# Substitutions in a minibinder against a DPANN PUA domain-containing protein

The target is a PUA domain-containing protein from the DPANN group.

Target sequence: MKKHLSNSEVKEINLQLHNLYKSENFIDKKDVVILEDEIVKINNKAAFFYYTANNNNNGVEGNTAKIIVPILKMVLENNLDNYFYKNLKKVTVDMGAVKFVVSGADVMRPGIVNFDDRILKEEIVLIVDINHKKPLAVGKMMFSGDEAKALSSGKVVKNVHYVGDGVWKK

Starting binder sequence: MSEKFKVEIEFEDEEEKELVKKMFKEYGIEYDFDGNEIDEENARKLKKILFKSAGDDEYEELSMKLLAPFSELFLKVED

Backbone model:
Amino acid sequence: MKKHLSNSEVKEINLQLHNLYKSENFIDKKDVVILEDEIVKINNKAAFFYYTANNNNNGVEGNTAKIIVPILKMVLENNLDNYFYKNLKKVTVDMGAVKFVVSGADVMRPGIVNFDDRILKEEIVLIVDINHKKPLAVGKMMFSGDEAKALSSGKVVKNVHYVGDGVWKK
Amino acid sequence: MSEKFKVEIEFEDEEEKELVKKMFKEYGIEYDFDGNEIDEENARKLKKILFKSAGDDEYEELSMKLLAPFSELFLKVED
Repeated sequence: MKKHLSNSEVKEINLQLHNLYKSENFIDKKDVVILEDEIVKINNKAAFFYYTANNNNNGVEGNTAKIIVPILKMVLENNLDNYFYKNLKKVTVDMGAVKFVVSGADVMRPGIVNFDDRILKEEIVLIVDINHKKPLAVGKMMFSGDEAKALSSGKVVKNVHYVGDGVWKK
Repeated sequence: MSEKFKVEIEFEDEEEKELVKKMFKEYGIEYDFDGNEIDEENARKLKKILFKSAGDDEYEELSMKLLAPFSELFLKVED
């Protein structure tokens, strides 16, 4: 279903983006915003998608479990000179992990060489390589950064969006 | 002669193989598709190409997929 969003609906999206990513009115009043199949398009370019997070502490409010997530195509634009590349916290993986991350695998603790400071549990992050900080995927933290640092093994970042997945193809 | 490295690319189909050939031709990358070999000079050039996020369109998906087979070689070559 395709829906042209009203000014009040755009204000709600801007509030969601502010709360999650600290942006200041990321979507301008003049922008044309369309919601189609959980994809938010700004001026006919896919920019965000709604991801269903499995953290229903109250159990029955499934609609409030959706979070807005930046699309990797947007993060890669303008030679990385964009708000979300600059402002999303990053989890840095070694070169040995690159092949798994770009193929959609969750990130294992041993493959991680750095967490940005103050990453929260369930926070949306960029998974980047050690040498060039190239975005390889968009991830969701399964632990806080401090908790993950204390682990020696296991999955610590969920891969929620990578090149060539269903979201990328939209 | 330059040192040559074995790197096998797994193509999903012939269409993908032709697209990689097109990409490599456009960027001036010499890779032996029959012998699965690349020399150090071309490996360094390919590393630069795959890790730069310039372009952001036609070859971006292919560039990301190619990181997998070449990642170990890229540990061995300078930027």

All structures and outcomes here are computed rather than measured, with each substitution's effect inferred from the predicted interface.

## Trial 1: F51Q

Phe51, in the binder's second helix, packs against target Met95, Asp129, His132 and Lys134. Grafting F51Q onto the starting design, our first parent, loosens its predicted grip. The variant has no reliable docked position, but a flexible amide is probably a poor replacement for a broad aromatic face. Phe51 stays.

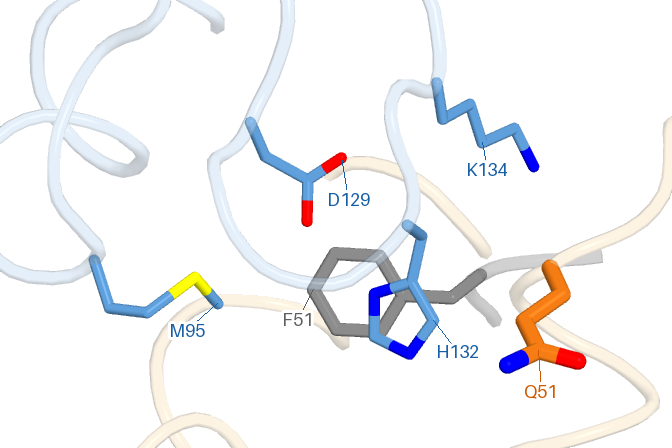
F51Q with target Met95, Asp129, His132 and Lys134; in all close-ups the old side chain is gray, the new one orange and target residues blue. Here and below, any dashes link polar atoms that lie close in one sampled model; a bond that most other predictions lack is treated as absent in the text.

## Trial 2: L50F/M64I

Binder Leu50, in helix 2, makes a backbone hydrogen bond to target Lys134, while Met64, in helix 3, rests on target Lys134, Leu136 and Val163. If L50F/M64I is applied, binding is expected to go down. No convincing complex emerges. A bulkier ring or the shorter, branched isoleucine could each spoil the fit, so neither can be singled out, and both are dropped.

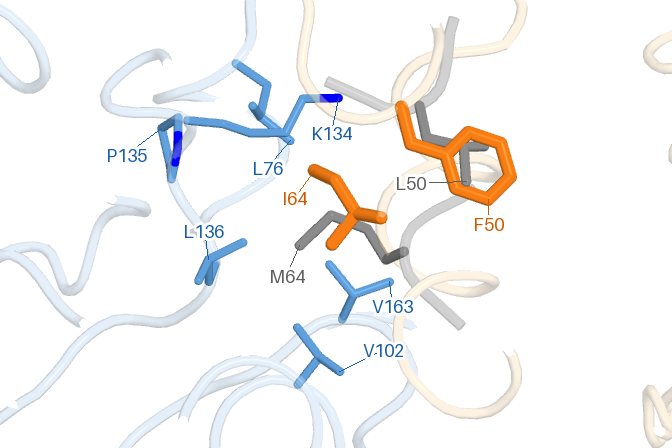
L50F/M64I with target Leu76, Val102, Lys134, Pro135, Leu136 and Val163.

## Trial 3: E61D

Glu61, in binder helix 3, lies against target Val163 and Trp168. E61D is likely a wash. Aspartate still touches Trp168 and forms a salt bridge with target Lys73, but it leaves Val163, and binder Met64 comes off target Lys134. The gains and losses may simply cancel, and the parent keeps Glu61.

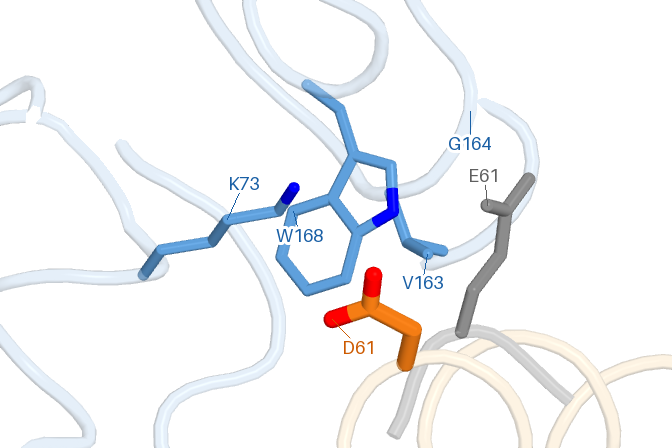
E61D with target Lys73, Val163, Gly164 and Trp168.

## Trial 4: S53E

Ser53, in the loop after binder helix 2, hydrogen-bonds to target Lys134. The predicted affinity of the S53E variant comes out far behind the parent's. Glutamate beside a lysine looks attractive on paper, yet the binder finds no dependable placement. The site may only have room for a small polar group, and serine is retained.

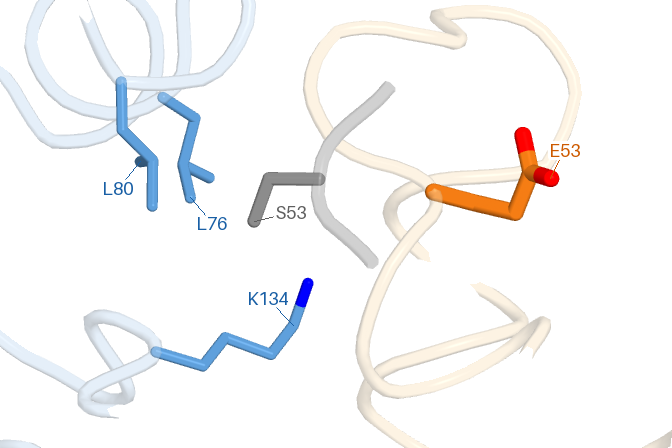
S53E in a superposition with target Leu76, Leu80 and Lys134.

## Trial 5: F51D

We return to binder Phe51 and its patch of target Met95, Asp129, His132 and Lys134. Should F51D be made, recognition is predicted to deteriorate sharply. There is no trustworthy pose to inspect, but aspartate removes the ring and would put negative charge near Asp129, which could explain why it fares worse than neutral glutamine. The parent stands.

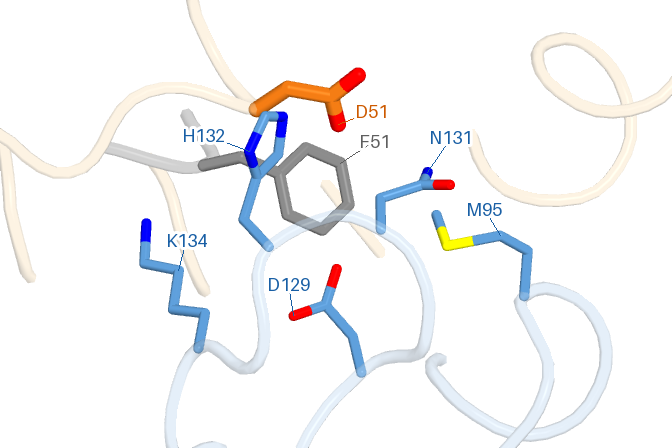
F51D with target Met95, Asp129, Asn131, His132 and Lys134.

## Trial 6: D79E

Asp79, the binder's C-terminal residue, only grazes target His132. Grafting D79E onto the parent improves its modelled grip. Glutamate both hydrogen-bonds to the histidine and packs against it. The charge is the same, so the extra methylene presumably supplies the reach that aspartate lacks. This variant becomes the parent.

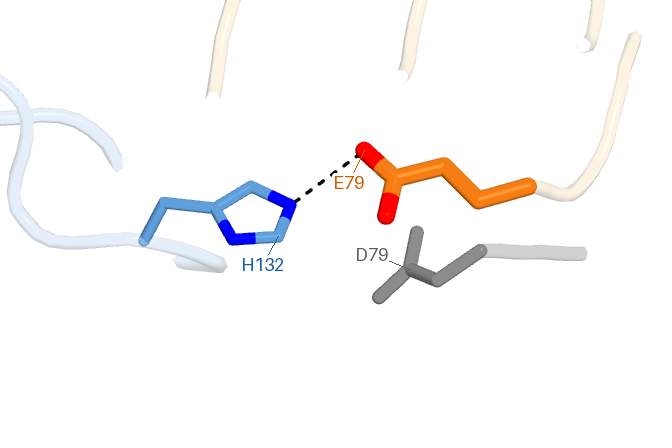
D79E with target His132.

## Trial 7: E61S/E79Y

In this parent, binder Glu61 leans on target Trp168 and hydrogen-bonds to it, and binder Glu79 does the same with target His132. If E61S/E79Y is applied, predicted binding falls steeply. The variant cannot be placed with confidence. Two carboxylate anchors disappear at once, so we cannot divide the cost between them, and both glutamates remain.

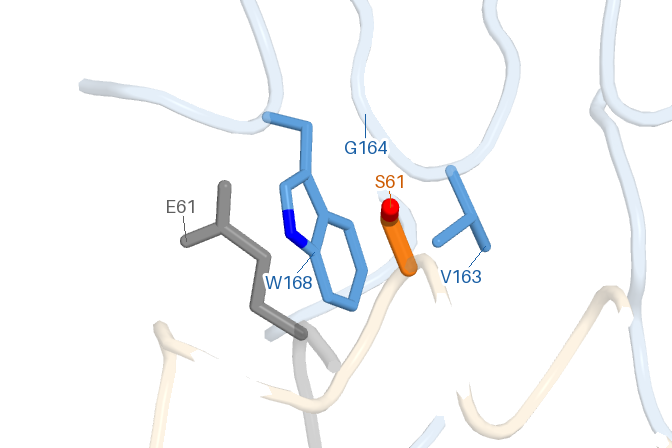
The E61S substitution with target Val163, Gly164 and Trp168.

## Trial 8: E60I/E72D

Both positions are in binder helix 3. Glu60 packs on target Leu76 and forms a salt bridge with target Lys134, while Glu72 pairs with target Lys99. E60I/E72D is likely an improvement. Ile60 gives up its predecessor's contacts and settles against target Trp168, and Asp72 preserves the bridge to Lys99.

Hydrophobic packing at position 60 may be worth more than the lost ion pair, but neither substitution is tested alone, so the credit belongs to the pair. Both are carried forward.

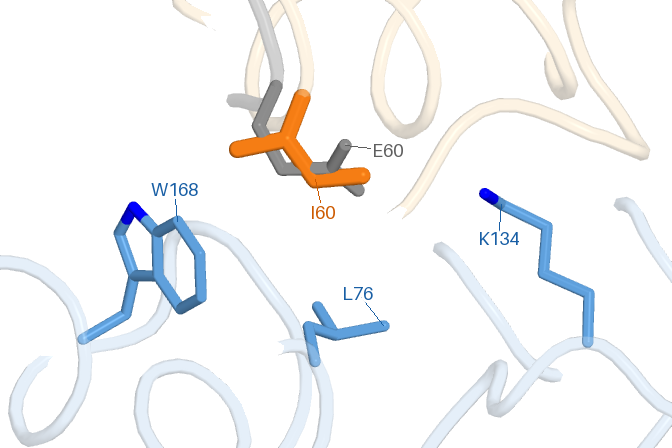
The E60I substitution with target Leu76, Lys134 and Trp168.

## Trial 9: L67W

Leu67, midway along binder helix 3, sits against Val98 and Val102 on a target helix. Set against the parent, L67W comes out well behind in computed affinity. The binder shifts, and tryptophan ends up against target His132 and Lys134, with a hydrogen bond to target Asp129.

Binder Phe51 leaves target Met95 and Asp129 for Leu80. The indole seems too large for the valine patch and takes over part of the phenylalanine's site, a disruption the new contacts evidently do not repay. Leu67 is kept.

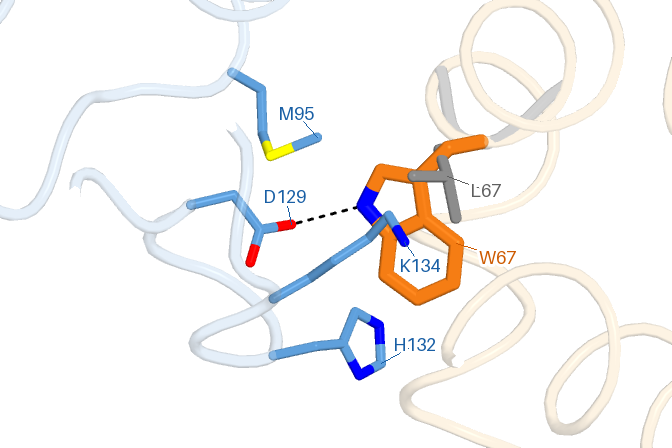
L67W in a superposition with target Met95, Asp129, His132 and Lys134.

## Trial 10: S71F

Ser71, a turn further along binder helix 3, nestles against target Lys99. Should S71F be made, modelled recognition deteriorates badly. No credible docking results. A phenyl ring probably cannot fit where the two helices approach closely enough for serine to make contact, and the substitution is discarded.

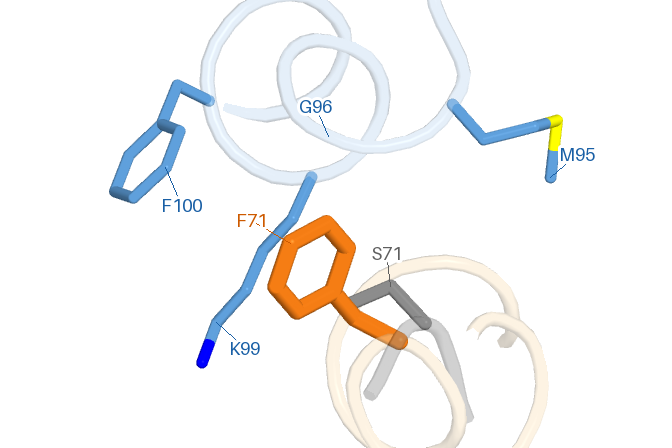
S71F with target Met95, Gly96, Lys99 and Phe100.

## Trial 11: L67G

Binder Leu67, still on target Val98 and Val102, now loses its side chain altogether. Grafting L67G onto the parent greatly loosens its predicted grip, and the pose becomes uncertain. Glycine would leave the valines uncovered and may also weaken the binder's helix. Together with the tryptophan result, this suggests a need for a medium-sized hydrophobe, and leucine stays.

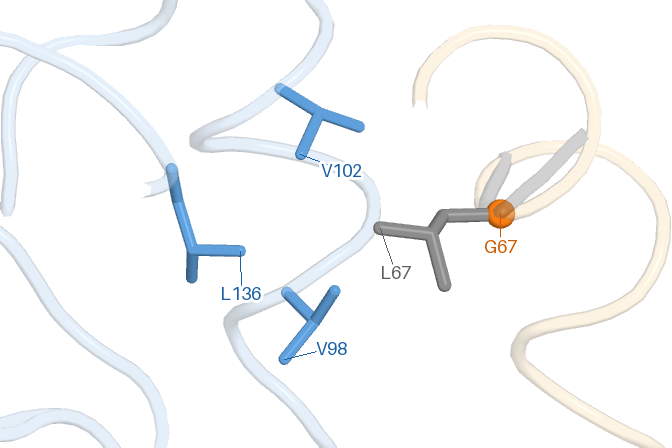
L67G in a superposition with target Val98, Val102 and Leu136.

## Trial 12: A68G

Ala68, in binder helix 3, brushes target Lys99, Val102 and Ser103. If A68G is applied, binding is expected to drop. Glycine stays in faint contact with Lys99 and Val102, and binder Asp72 gains packing on Lys99. Such small changes hardly explain the result, and the cause may instead be glycine's poor helix propensity. Alanine is retained.

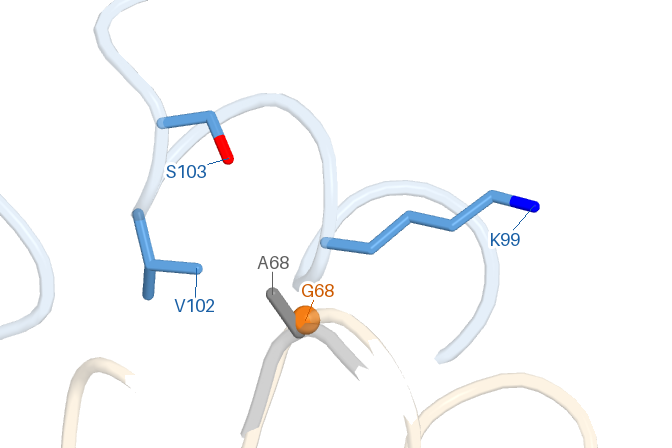
A68G with target Lys99, Val102 and Ser103.

## Trial 13: F51E

In the current parent, binder Phe51 covers target Met95, Val98, Asp129 and His132. F51E is likely a major setback. Glutamate holds on to Met95 alone, and binder Glu79 loses its hold on His132. A new salt bridge from binder Glu12 to target Lys169 does not compensate.

Glutamine, aspartate and glutamate have all lowered predicted binding here, which points to a need for the ring's nonpolar surface, with an added penalty for negative charge. Phe51 remains.

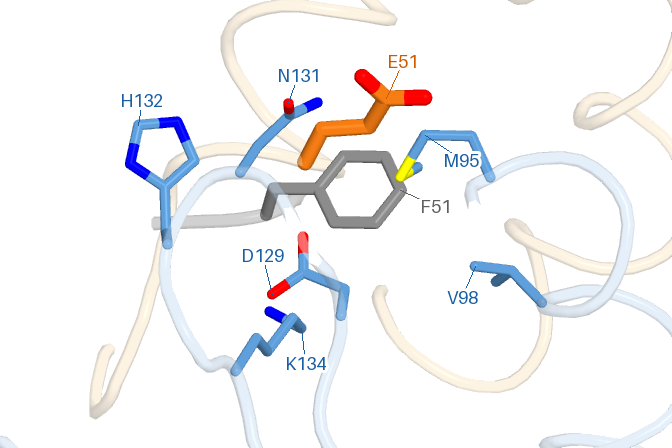
F51E with target Met95, Val98, Asp129, Asn131, His132 and Lys134.

## Trial 14: G55I

Gly55, in the loop before binder helix 3, makes a main-chain hydrogen bond with the backbone of target Leu76. The predicted affinity of the G55I variant comes out ahead of the parent's. Isoleucine itself only skims target Asn79, but the surrounding contacts reorganize. Binder Asp57 and Ile60 now pack on target Glu77, and binder Leu67 reaches target Lys134.

In exchange, the old Leu76 hydrogen bond goes, as do the backbone bond from binder Ser53 to Lys134 and the packing of binder Ala54 and Glu61 on target Leu80 and Val163, respectively. The benefit is probably indirect, with a more restricted backbone reseating the loop and the start of the helix. G55I joins the parent.

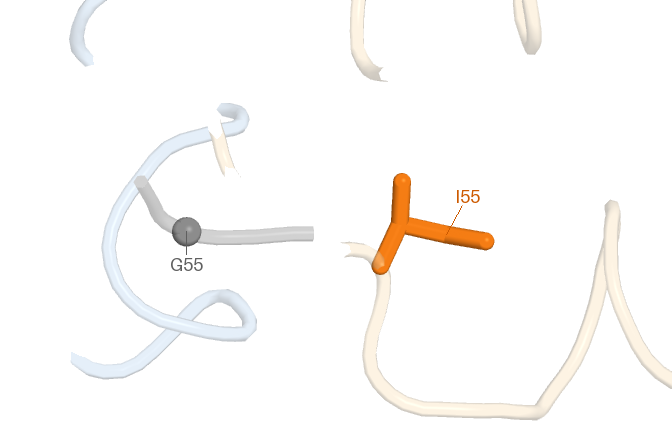
G55I in a superposition, with no target residue near enough to be drawn.

## Trial 15: E79R

At the binder's C-terminus, Glu79 still packs against target His132 and hydrogen-bonds to it. Should E79R be made, recognition is predicted to deteriorate. Arginine finds no lasting partner on the target, and binder Phe51 slips off target Lys134. Length alone is apparently not enough, and the histidine seems to favor a carboxylate that can reach it. Glu79 is kept.

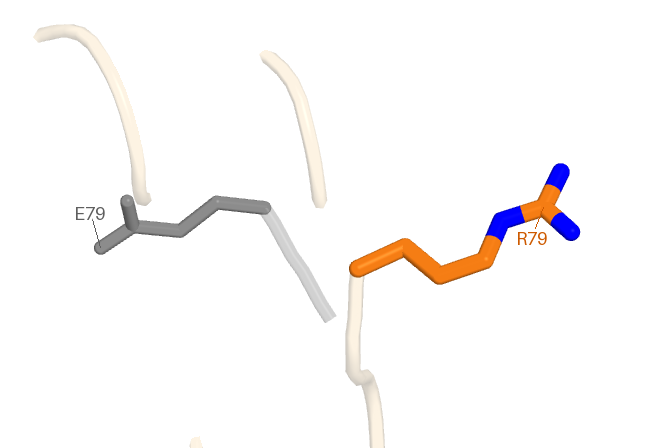
E79R in a superposition, with no target residue near enough to be drawn.

## Trial 16: E61V

Binder Glu61 lies on target Trp168 and shares a hydrogen bond with it. Grafting E61V onto the parent severely loosens its computed grip, leaving no well-defined complex. Valine cannot make that bond and is less comfortable in a helix. Since aspartate was tolerated earlier, the acidic group may matter more than exact length. The parent is unchanged.

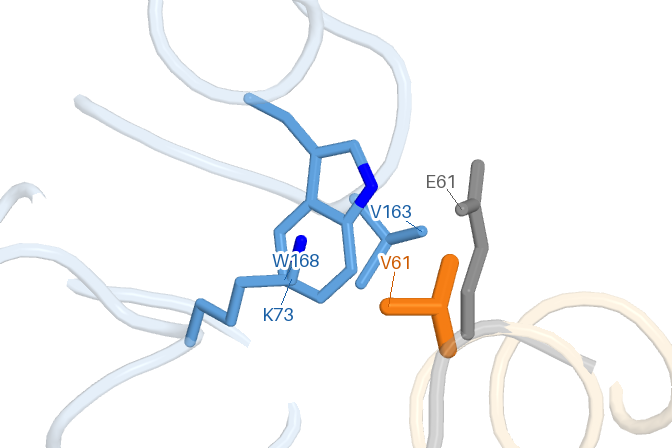
E61V in a superposition with target Lys73, Val163 and Trp168.

## Trial 17: A54G

Ala54, beside Ile55 in the binder's loop, packs against target Asn79. If A54G is applied, predicted binding goes up. Glycine replaces that packing with a backbone hydrogen bond to the same asparagine. Removing the methyl group plausibly lets the main chain turn toward its partner, a freedom more useful in this loop than in helix 3. The substitution is kept.

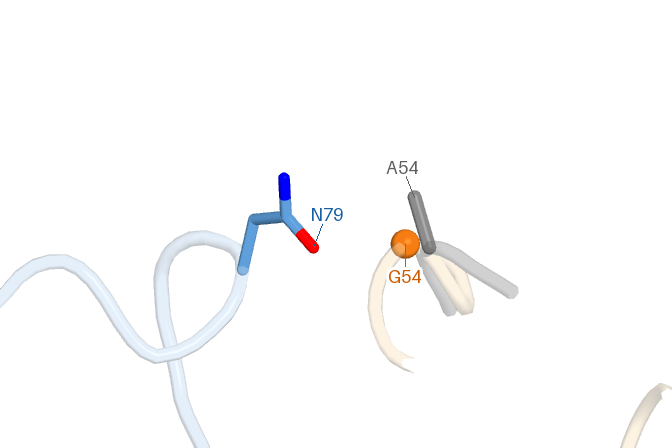
A54G with target Asn79.

## The final design

The best design of the run carries A54G/G55I/E60I/E72D/D79E. Its predicted binding is far better than the starting design's, and its interface is modelled with confidence.

Final binder sequence: MSEKFKVEIEFEDEEEKELVKKMFKEYGIEYDFDGNEIDEENARKLKKILFKSGIDDEYIELSMKLLAPFSDLFLKVEE

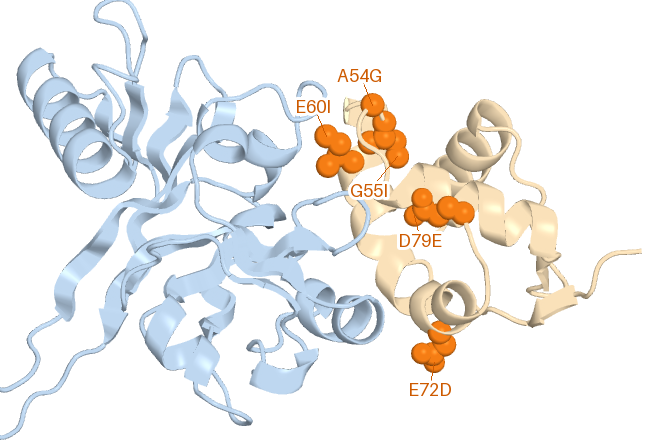
The whole final complex, with the target pale blue, the binder pale orange and side chains that differ from the start as orange spheres.

## What this target wants from a binder

The predictions favor a nonpolar core, with an aromatic ring at binder position 51 against target Met95, Val98, Asp129, His132 and Lys134, and leucine at 67 on target Val98 and Val102. Binder Met64 covers target Leu76, Lys134, Leu136 and Val163, Ile60 ends up on target Leu76 and Glu77, and Leu75 meets target Met95, although none of these three is tested alone.

Around the core, the predictions favor acidic binder residues: glutamate at 79 for target His132, a carboxylate at 61 near target Trp168, and one at 72 for target Lys99. Binder positions 68 and 71 do best as the small alanine and serine. In the loop, the preferred combination is Ser53 and Gly54, both hydrogen-bonded to target Asn79, followed by Ile55.

The predictions argue against polar or acidic replacements for binder Phe51, bulky aromatics at 67 or 71, glycine at 67 or 68, glutamate at 53, valine at 61 and arginine at 79.